# Recognition of HhA by a nanobody

A tryptophan near the C-terminus of the bacterial protein HhA lies in a largely helical site, with aliphatic side chains and an aspartate nearby. A nanobody (VHH) directed at this site was mutated in successive rounds. All structures and binding outcomes were computed, and none rests on a measurement.

HhA sequence: MIHLFSAGIKMAKTKQEWLYQLRRCSSVNTLEKIIHKNRDSLLNSERESFNSAADHRLAELITGKLYDRIPKEIWKYVR

Starting nanobody: QVQLQESGGGLVQAGDSLRLSCAASGRTSSLYAMGWFRQAPGKEREFVAASGLSTYYADSVKGRFTISRNNAKNTVYLQMNSLKPEDTAVYYCVAGSFEGWFRGRSGPDSLYWGQGTQVTVSS

Here is the predicted structure of the unmutated complex.
């Protein structure tokens, strides 16, 4: 795909790239505002990556811990 | 207070499908996510699927199970296809705020659990 490389067209952001951006946010209230703002402007191809990153960042803000990778078991809490 | 009511469990043969339902009632406006856990005899309770902003699945069910929600009815569904004997378990509906899901606190911010519905898959 010569046009993608020649024109410098940006690829859709990954979950990890979205997470790096969302890590600029230090509070749940601010993150909620960012979520609302970005939902109207997101490409359909980016919605799943963004939603996954937002879930991840919500977990980080609530637990007070940074996670290096997407934890599959973030939803394991019992009782 | 949130009450959860599961339905749809039963006895089926390997390869069959089942659809579980869980309806939430009470103070449902603060629910962030709903999901499913399961517990087989002699095993620890394990995560199956959750619906937060995105959807999440245990590796053992990915591609076979699909979680979905009807927010107007405060109901979550688990469509279980290509069932295997190892899927035999009591399936529990779970719901809560993101504080409940990520902090595990008791009281109004805790996770709410249903009574469970039995799914039995015979070979």
């Amino acid at each position: 795909m010569i046009h993608l490389f020649s024109a410098g067209i940006k690829m859709a952001k990954t979950k990890q790239e979205w997470l790096y951006q969302l890590r600029r946010c230090s509070s749940v209230n601010t993150l909620e505002k960012i979520i609302h703002k970005n939902r109207d402007s997101l490409l359909n191809s980016e919605r799943e990556s963004f939603n996954s990153a937002a879930d991840h960042r919500l977990a980080e803000l609530i637990t007070g811990k940074l996670y290096d990778r997407i934890p599959k078991e973030i939803w394991k809490y019992v009782r | 207070q949130v009450q959860l009511q599961e339905s749809g469990g039963g006895l089926v043969q390997a390869g069959d499908s089942l659809r579980l339902s869980c309806a939430a009632s009470g103070r449902t406006s603060s629910l962030y996510a709903m999901g499913w856990f399961r517990q087989a005899p002699g095993k620890e309770r394990e995560f199956v699927a959750a619906s937060g902003l995105s959807t999440y699945y245990a590796d053992s069910v990915k591609g076979r199970f699909t979680i979905s929600r009807n927010n107007a009815k405060n109901t979550v569904y688990l469509q279980m296809n290509s069932l295997k004997p190892e899927d035999t378990a009591v399936y529990y509906c779970v719901a809560g705020s993101f504080e409940g899901w990520f902090r595990g606190r008791s009281g109004p911010d805790s996770l709410y659990w249903g009574q469970g519905t039995q799914v039995t898959v015979s070979s």

Residues are numbered sequentially along each chain, without antibody-specific numbering. In the starting model the tryptophan, target W75, met both framework and loop residues of the binder. CDR2 lay against target N51 and D55, and CDR3 reached target L58 and I62. Each mutant was compared with the parent sequence, meaning the best design at that point. All mutations were in the nanobody.

## 1. G52L/G104R

Against HhA, G52L/G104R was predicted to perform better than the parent sequence. Both glycines had only grazed the target. L52 in CDR2 now rested against target D55 and W75, and R104 in CDR3 against target R79. The added surface probably outweighed binder Y32's lost contacts with target D55, L58 and W75. Both mutations were carried forward.

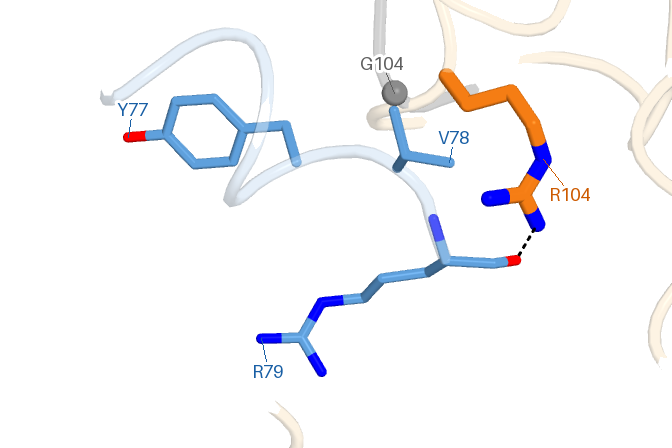
G104R beside target Y77, V78 and R79, with the old side chain gray, the new one orange and target residues blue. Each close-up shows one of several predicted models, with close polar atoms joined by dashes; the description keeps to bonds found in a majority of the models.

## 2. F98K/W101D

F98K/W101D greatly loosened the binder's predicted hold. In the parent's CDR3, F98 touched target L58, and W101 lay against target W75 and V78. The mutant could not be placed reliably, plausibly because charged groups are costly to bury against such nonpolar surfaces.

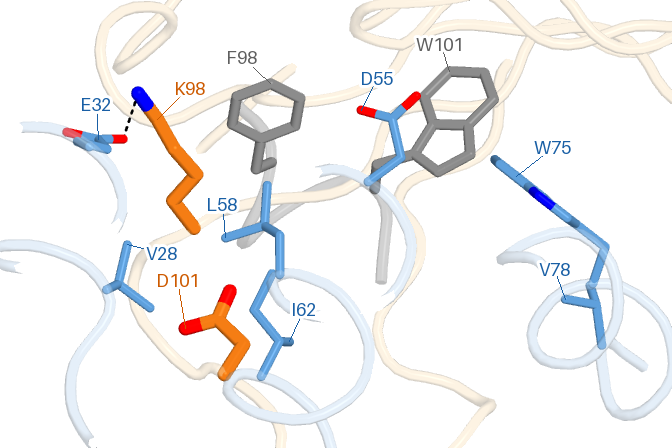
F98K/W101D with target L58, W75 and V78.

## 3. S54E/Y56D

S54E/Y56D looked, in the prediction, like a much worse binder than the parent sequence. In CDR2, S54 had hydrogen-bonded to target E48, while Y56 bonded to target D55 and leaned on W75. No dependable complex emerged. Two new carboxylates facing acidic partners would be expected to suffer repulsion.

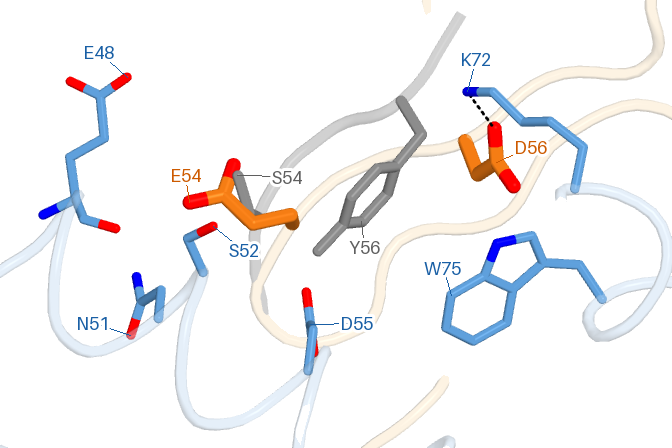
S54E/Y56D with target E48, D55 and W75.

## 4. Y56M/F102L

Applied to this binder, Y56M/F102L was predicted to be strongly detrimental. M56 still reached target W75 but lacked the hydroxyl that had bonded to target D55. In CDR3, F102 had spanned target L58, A59, I62, I74 and W75, and leucine let go of L58. Hydrophobicity alone apparently could not replace both aromatic residues.

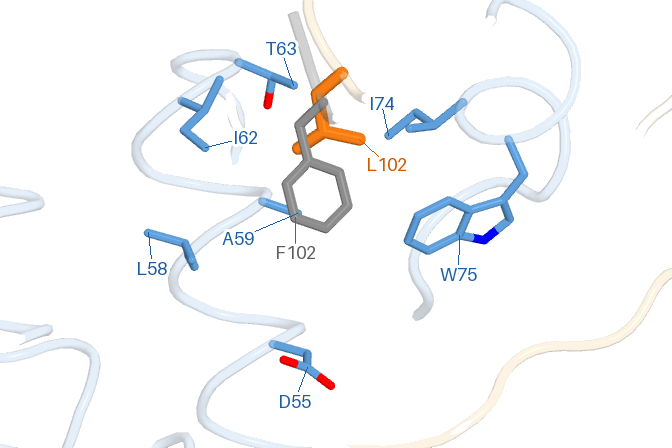
F102L among target L58, A59, I62, I74 and W75.

## 5. L52K/F102I

Following L52K/F102I, the nanobody was expected to bind far less tightly. K52 formed a salt bridge with target D55 and bonded to the target V78 backbone, but gave up leucine's contact with target W75. I102 retained only target L58 and I62, and the binder shifted. The new polar bonds seemingly did not repay the lost packing.

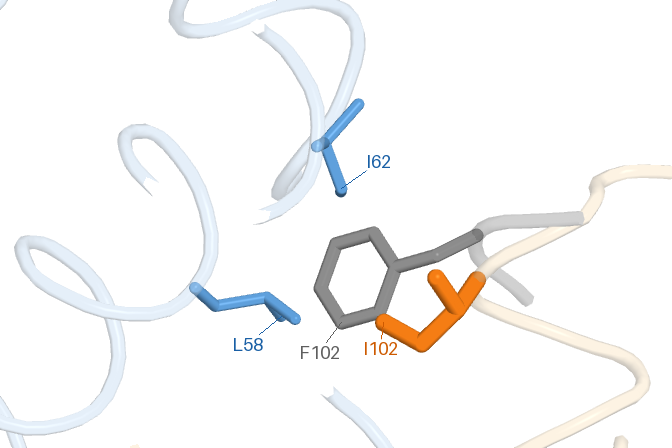
F102I with target L58 and I62, the old binder laid onto the new pose.

## 6. L52E/R104N

Predicted binding strength for L52E/R104N was far lower than for the parent sequence. E52 brought a negative charge close to target D55, and both it and binder F102 lost target W75. N104 exchanged arginine's packing for hydrogen bonds to the backbone of target Y77 and R79. Repulsion and poorer coverage of the tryptophan were likely contributors.

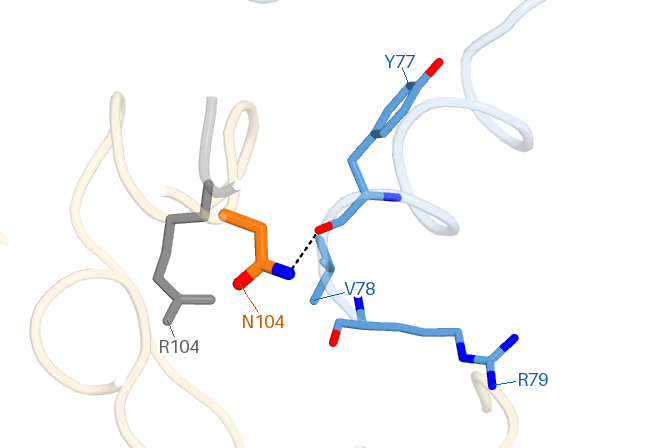
R104N beside target Y77, V78 and R79.

## 7. L53K/F102T

Against HhA, L53K/F102T was computed to perform much worse than the parent sequence. L53 in CDR2 had nestled among target I35, N51, A54 and D55, while F102 filled the hydrophobic patch around target I62. Placement of the mutant was uncertain, perhaps because both nonpolar anchors had become polar.

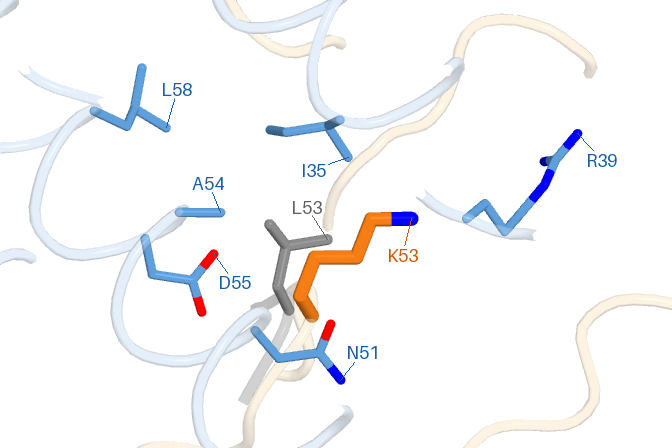
L53K with target I35, N51, A54 and D55.

## 8. L53A/F102A

L53A/F102A left the modelled hold far looser. A53 kept the main-chain hydrogen bonds to target N51 and D55 but no longer reached target I35 or A54. A102 merely brushed target L58 and I62. With no charge introduced, the result suggested that side-chain bulk mattered at one or both positions.

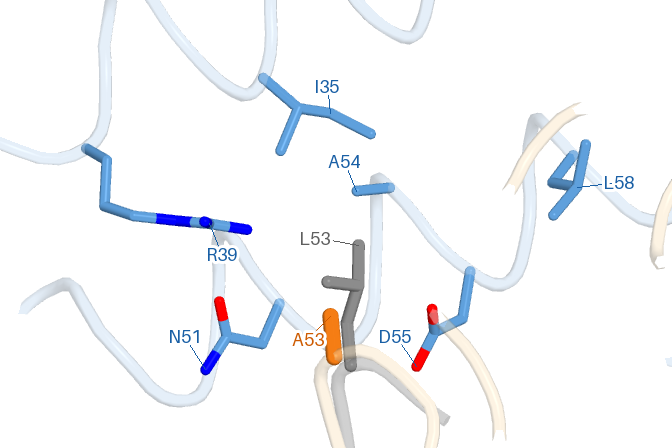
L53A with target I35, N51, A54 and D55.

## 9. S54N/D59S

S54N/D59S looked like a worse binder than the parent sequence when modelled. N54 preserved the contacts with target N51 and D55 but dropped serine's hydrogen bond to target E48. At binder position 59, in CDR2, serine abolished the salt bridge to target K72. Either loss could have accounted for the decline.

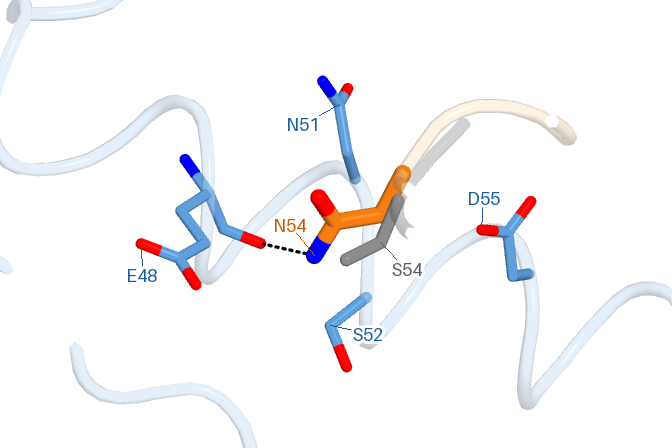
S54N with target E48, N51 and D55.

## 10. S54D/L111F

In this binder, S54D/L111F was predicted to be detrimental. D54 added a contact with target S52 but lost the bond to target E48, a poor partner for another carboxylate. In CDR3, L111 had rested on target V78, whereas F111 only skimmed target Y77. The larger side chain thus bought no extra packing.

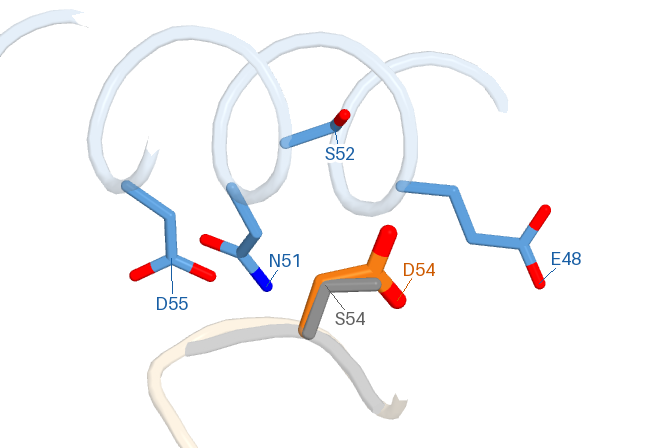
S54D with target E48, N51, S52 and D55.

## 11. E99L/W101L

With E99L/W101L, the nanobody was predicted to bind much less tightly. E99 in CDR3 had touched target I62 while sitting near the like charge of target E32. Leucine removed that charge but found no stable partner. L101 lost target W75 and hardly reached V78. The binder moved, and its F102 left target L58 and W75, suggesting that the original pair helped seat the loop.

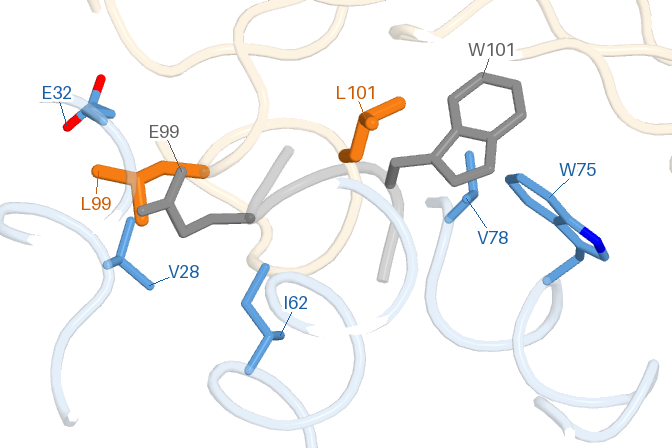
E99L/W101L with target E32, I62, W75 and V78.

## 12. S54P/F102Y

Computed binding strength for S54P/F102Y fell far below that of the parent sequence. Proline has no amide hydrogen to donate, and the main-chain bonds from binder positions 53 and 54 to target N51 and D55 disappeared, as did the bond to target E48. Y102 bonded to target D55 but lost L58 and W75. Its hydroxyl may have drawn the ring out of place.

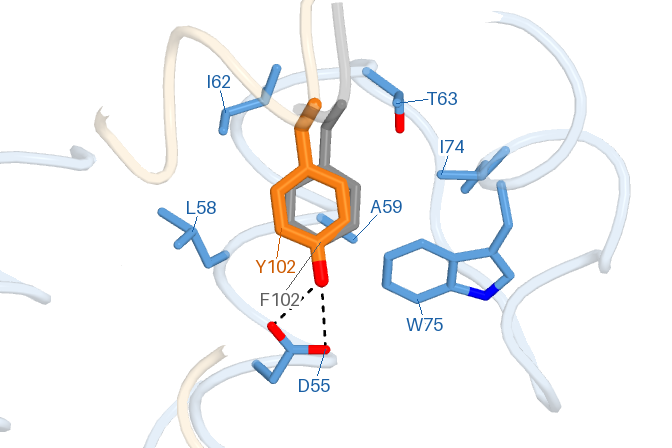
F102Y among target D55, L58, A59, I62, I74 and W75.

## 13. L52K/R104Q

Against the target, L52K/R104Q was predicted to fare far worse than the parent sequence. It replaced the leucine lying on target D55 and W75 and the arginine lying on target R79. The model yielded no trustworthy arrangement, so new contacts could not explain the result. As in mutant 5, a lysine offered to target D55 did not suffice.

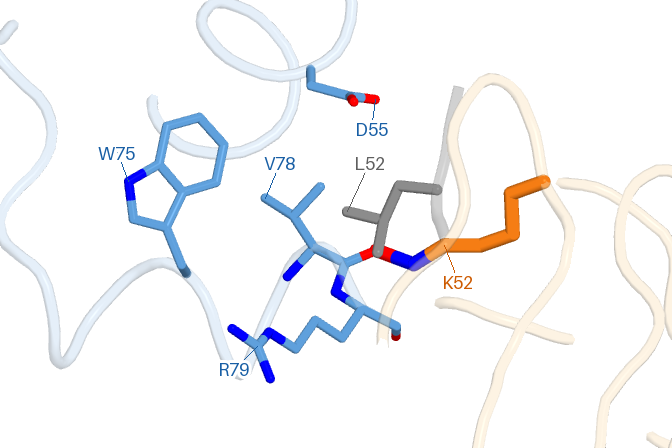
L52K with target D55, W75, V78 and R79.

## 14. L53Q/E99P

L53Q/E99P sharply weakened the predicted hold on HhA. Q53 maintained the main-chain bonds but lost target I35 and A54, as alanine had. P99 scarcely met target I62. The binder shifted, and although its F98 gained target V28, L31 and E32, this apparently failed to compensate.

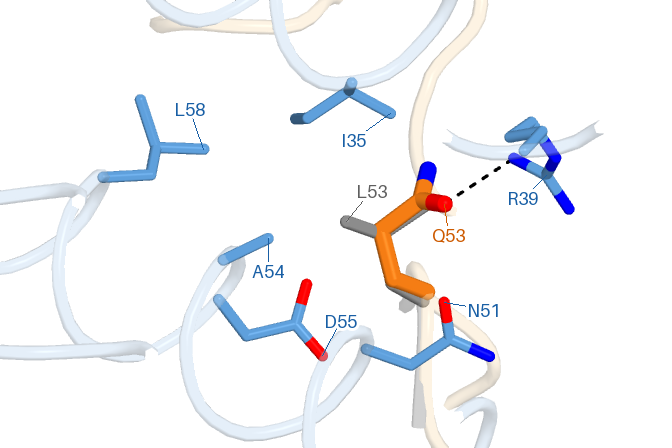
L53Q with target I35, N51, A54 and D55.

## 15. L52G/E99P

By prediction, L52G/E99P looked like a far poorer binder than the parent sequence, and no credible complex was obtained. Glycine removed the side chain covering target D55 and W75, while proline replaced the glutamate beside target I62 and probably constrained CDR3. Each residue had appeared in an earlier design that could be placed, so the combination may have mattered.

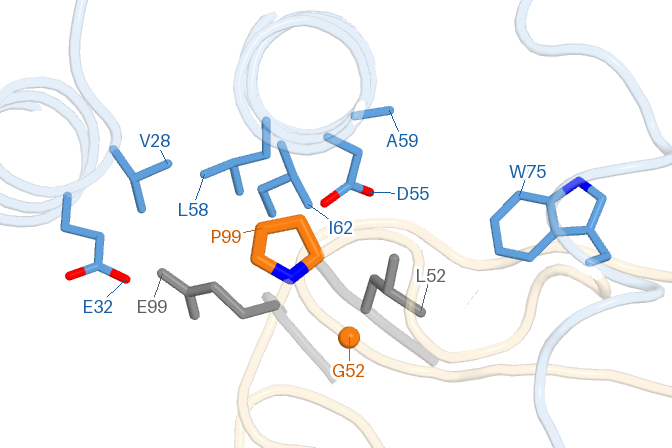
L52G/E99P near target D55, I62 and W75, the mutant laid onto the earlier design's pose.

## 16. L53Y/D109Y

Applied to the parent sequence, L53Y/D109Y was predicted to be beneficial. Y53 retained leucine's packing and main-chain bonds and extended to target R39 and L58. Binder Y32 regained target D55 and L58, and binder F98 reached target V28. Position 109 in CDR3 made no lasting contact as either residue. The broad ring at 53 was the likelier cause, though it was not tested alone. Both mutations were kept.

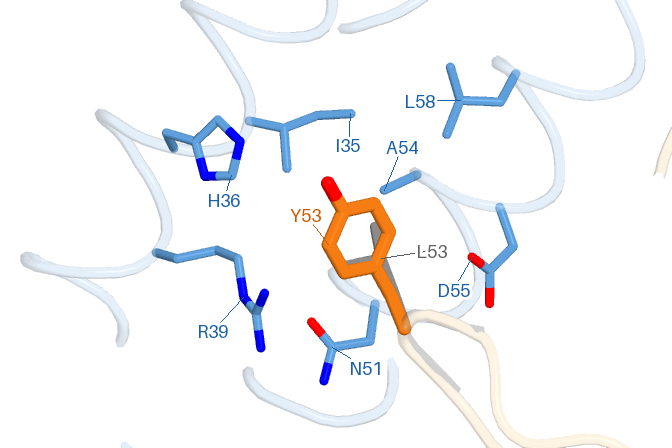
L53Y among target I35, R39, N51, A54, D55 and L58.

## 17. E99G/R103K

Following E99G/R103K, the nanobody was expected to bind far more tightly. Both original CDR3 residues had leaned on target I62. G99 only grazed target V28, while K103 used its main chain to hydrogen-bond to the target Y77 backbone and to R79. Binder F98 spread onto target L31 and I35, although binder W101 left target W75 and binder Y53 left target L58. Glycine's flexibility may have let the loop settle differently, which leucine or proline had not achieved, but its role could not be separated from lysine's. Both mutations entered the parent sequence.

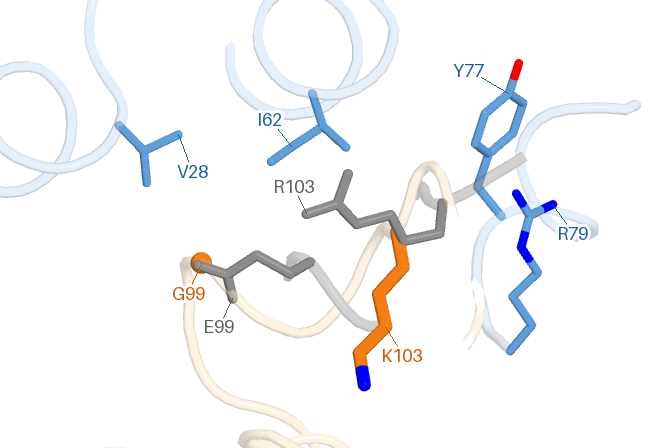
E99G/R103K with target V28, I62, Y77 and R79.

## 18. F98M/G99R

Predicted binding strength for F98M/G99R was much lower than for the parent sequence. F98 had covered target V28, L31, E32, I35 and L58, of which methionine held only E32 and L58. R99 reached target I62, but binder W101 lost target V78 and binder F102 lost target Y77. Removing the ring and the glycine together probably undid the loop's fit.

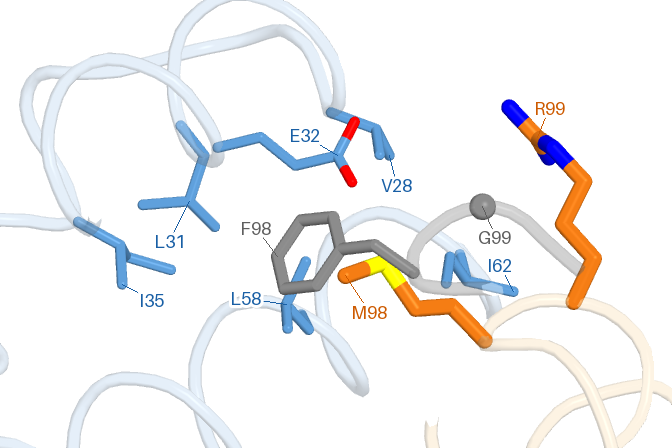
F98M/G99R with target V28, L31, E32, I35, L58 and I62.

## What HhA asks of a binder

The best design was mutant 17, which carried G52L/L53Y/E99G/R103K/G104R/D109Y and was predicted to bind far better than the starting nanobody, with a confidently modelled interface.

Final nanobody: QVQLQESGGGLVQAGDSLRLSCAASGRTSSLYAMGWFRQAPGKEREFVAASLYSTYYADSVKGRFTISRNNAKNTVYLQMNSLKPEDTAVYYCVAGSFGGWFKRRSGPYSLYWGQGTQVTVSS

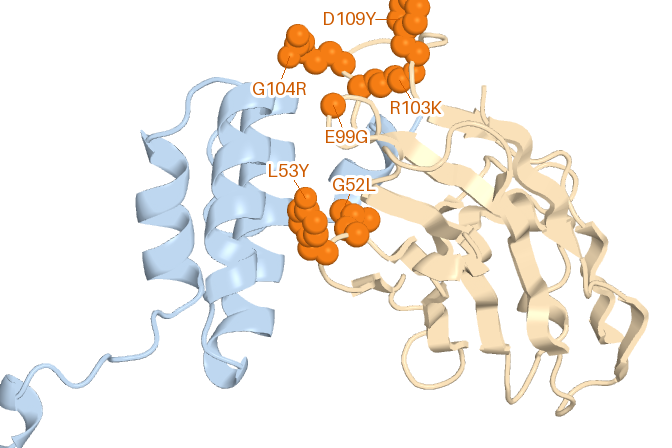
The final complex, with HhA pale blue, the nanobody pale orange and side chains that differ from the start as orange spheres.

Because mutations came in pairs, preferences at single positions are inferences. The predictions favored aromatic residues on the target's nonpolar surfaces: binder F102 among target L58, A59, I62, I74 and W75, binder F98 across target V28, L31 and I35, and binder Y53 between target I35, R39 and A54. Binder W101 and L111, with framework F37 and W113, covered target V78.

Around target D55, the predictions favored neutral partners: leucine at binder position 52, tyrosines at 32 and 56, and main-chain hydrogen bonds from 53 and 54. Serine was preferred at 54, although its bond to target E48 was absent from the final model. Binder D59 supplied a salt bridge to target K72. In CDR3, glycine at 99 with lysine at 103 and arginine at 104 accompanied main-chain bonding to the target's C-terminal end.

The predictions disfavored carboxylates near target E48 and D55, lysine at binder position 52, proline at 54 or 99, and smaller or more polar residues in place of the hydrophobic anchors. Even leucine and tyrosine at binder position 102 appeared only in mutants predicted to be far weaker.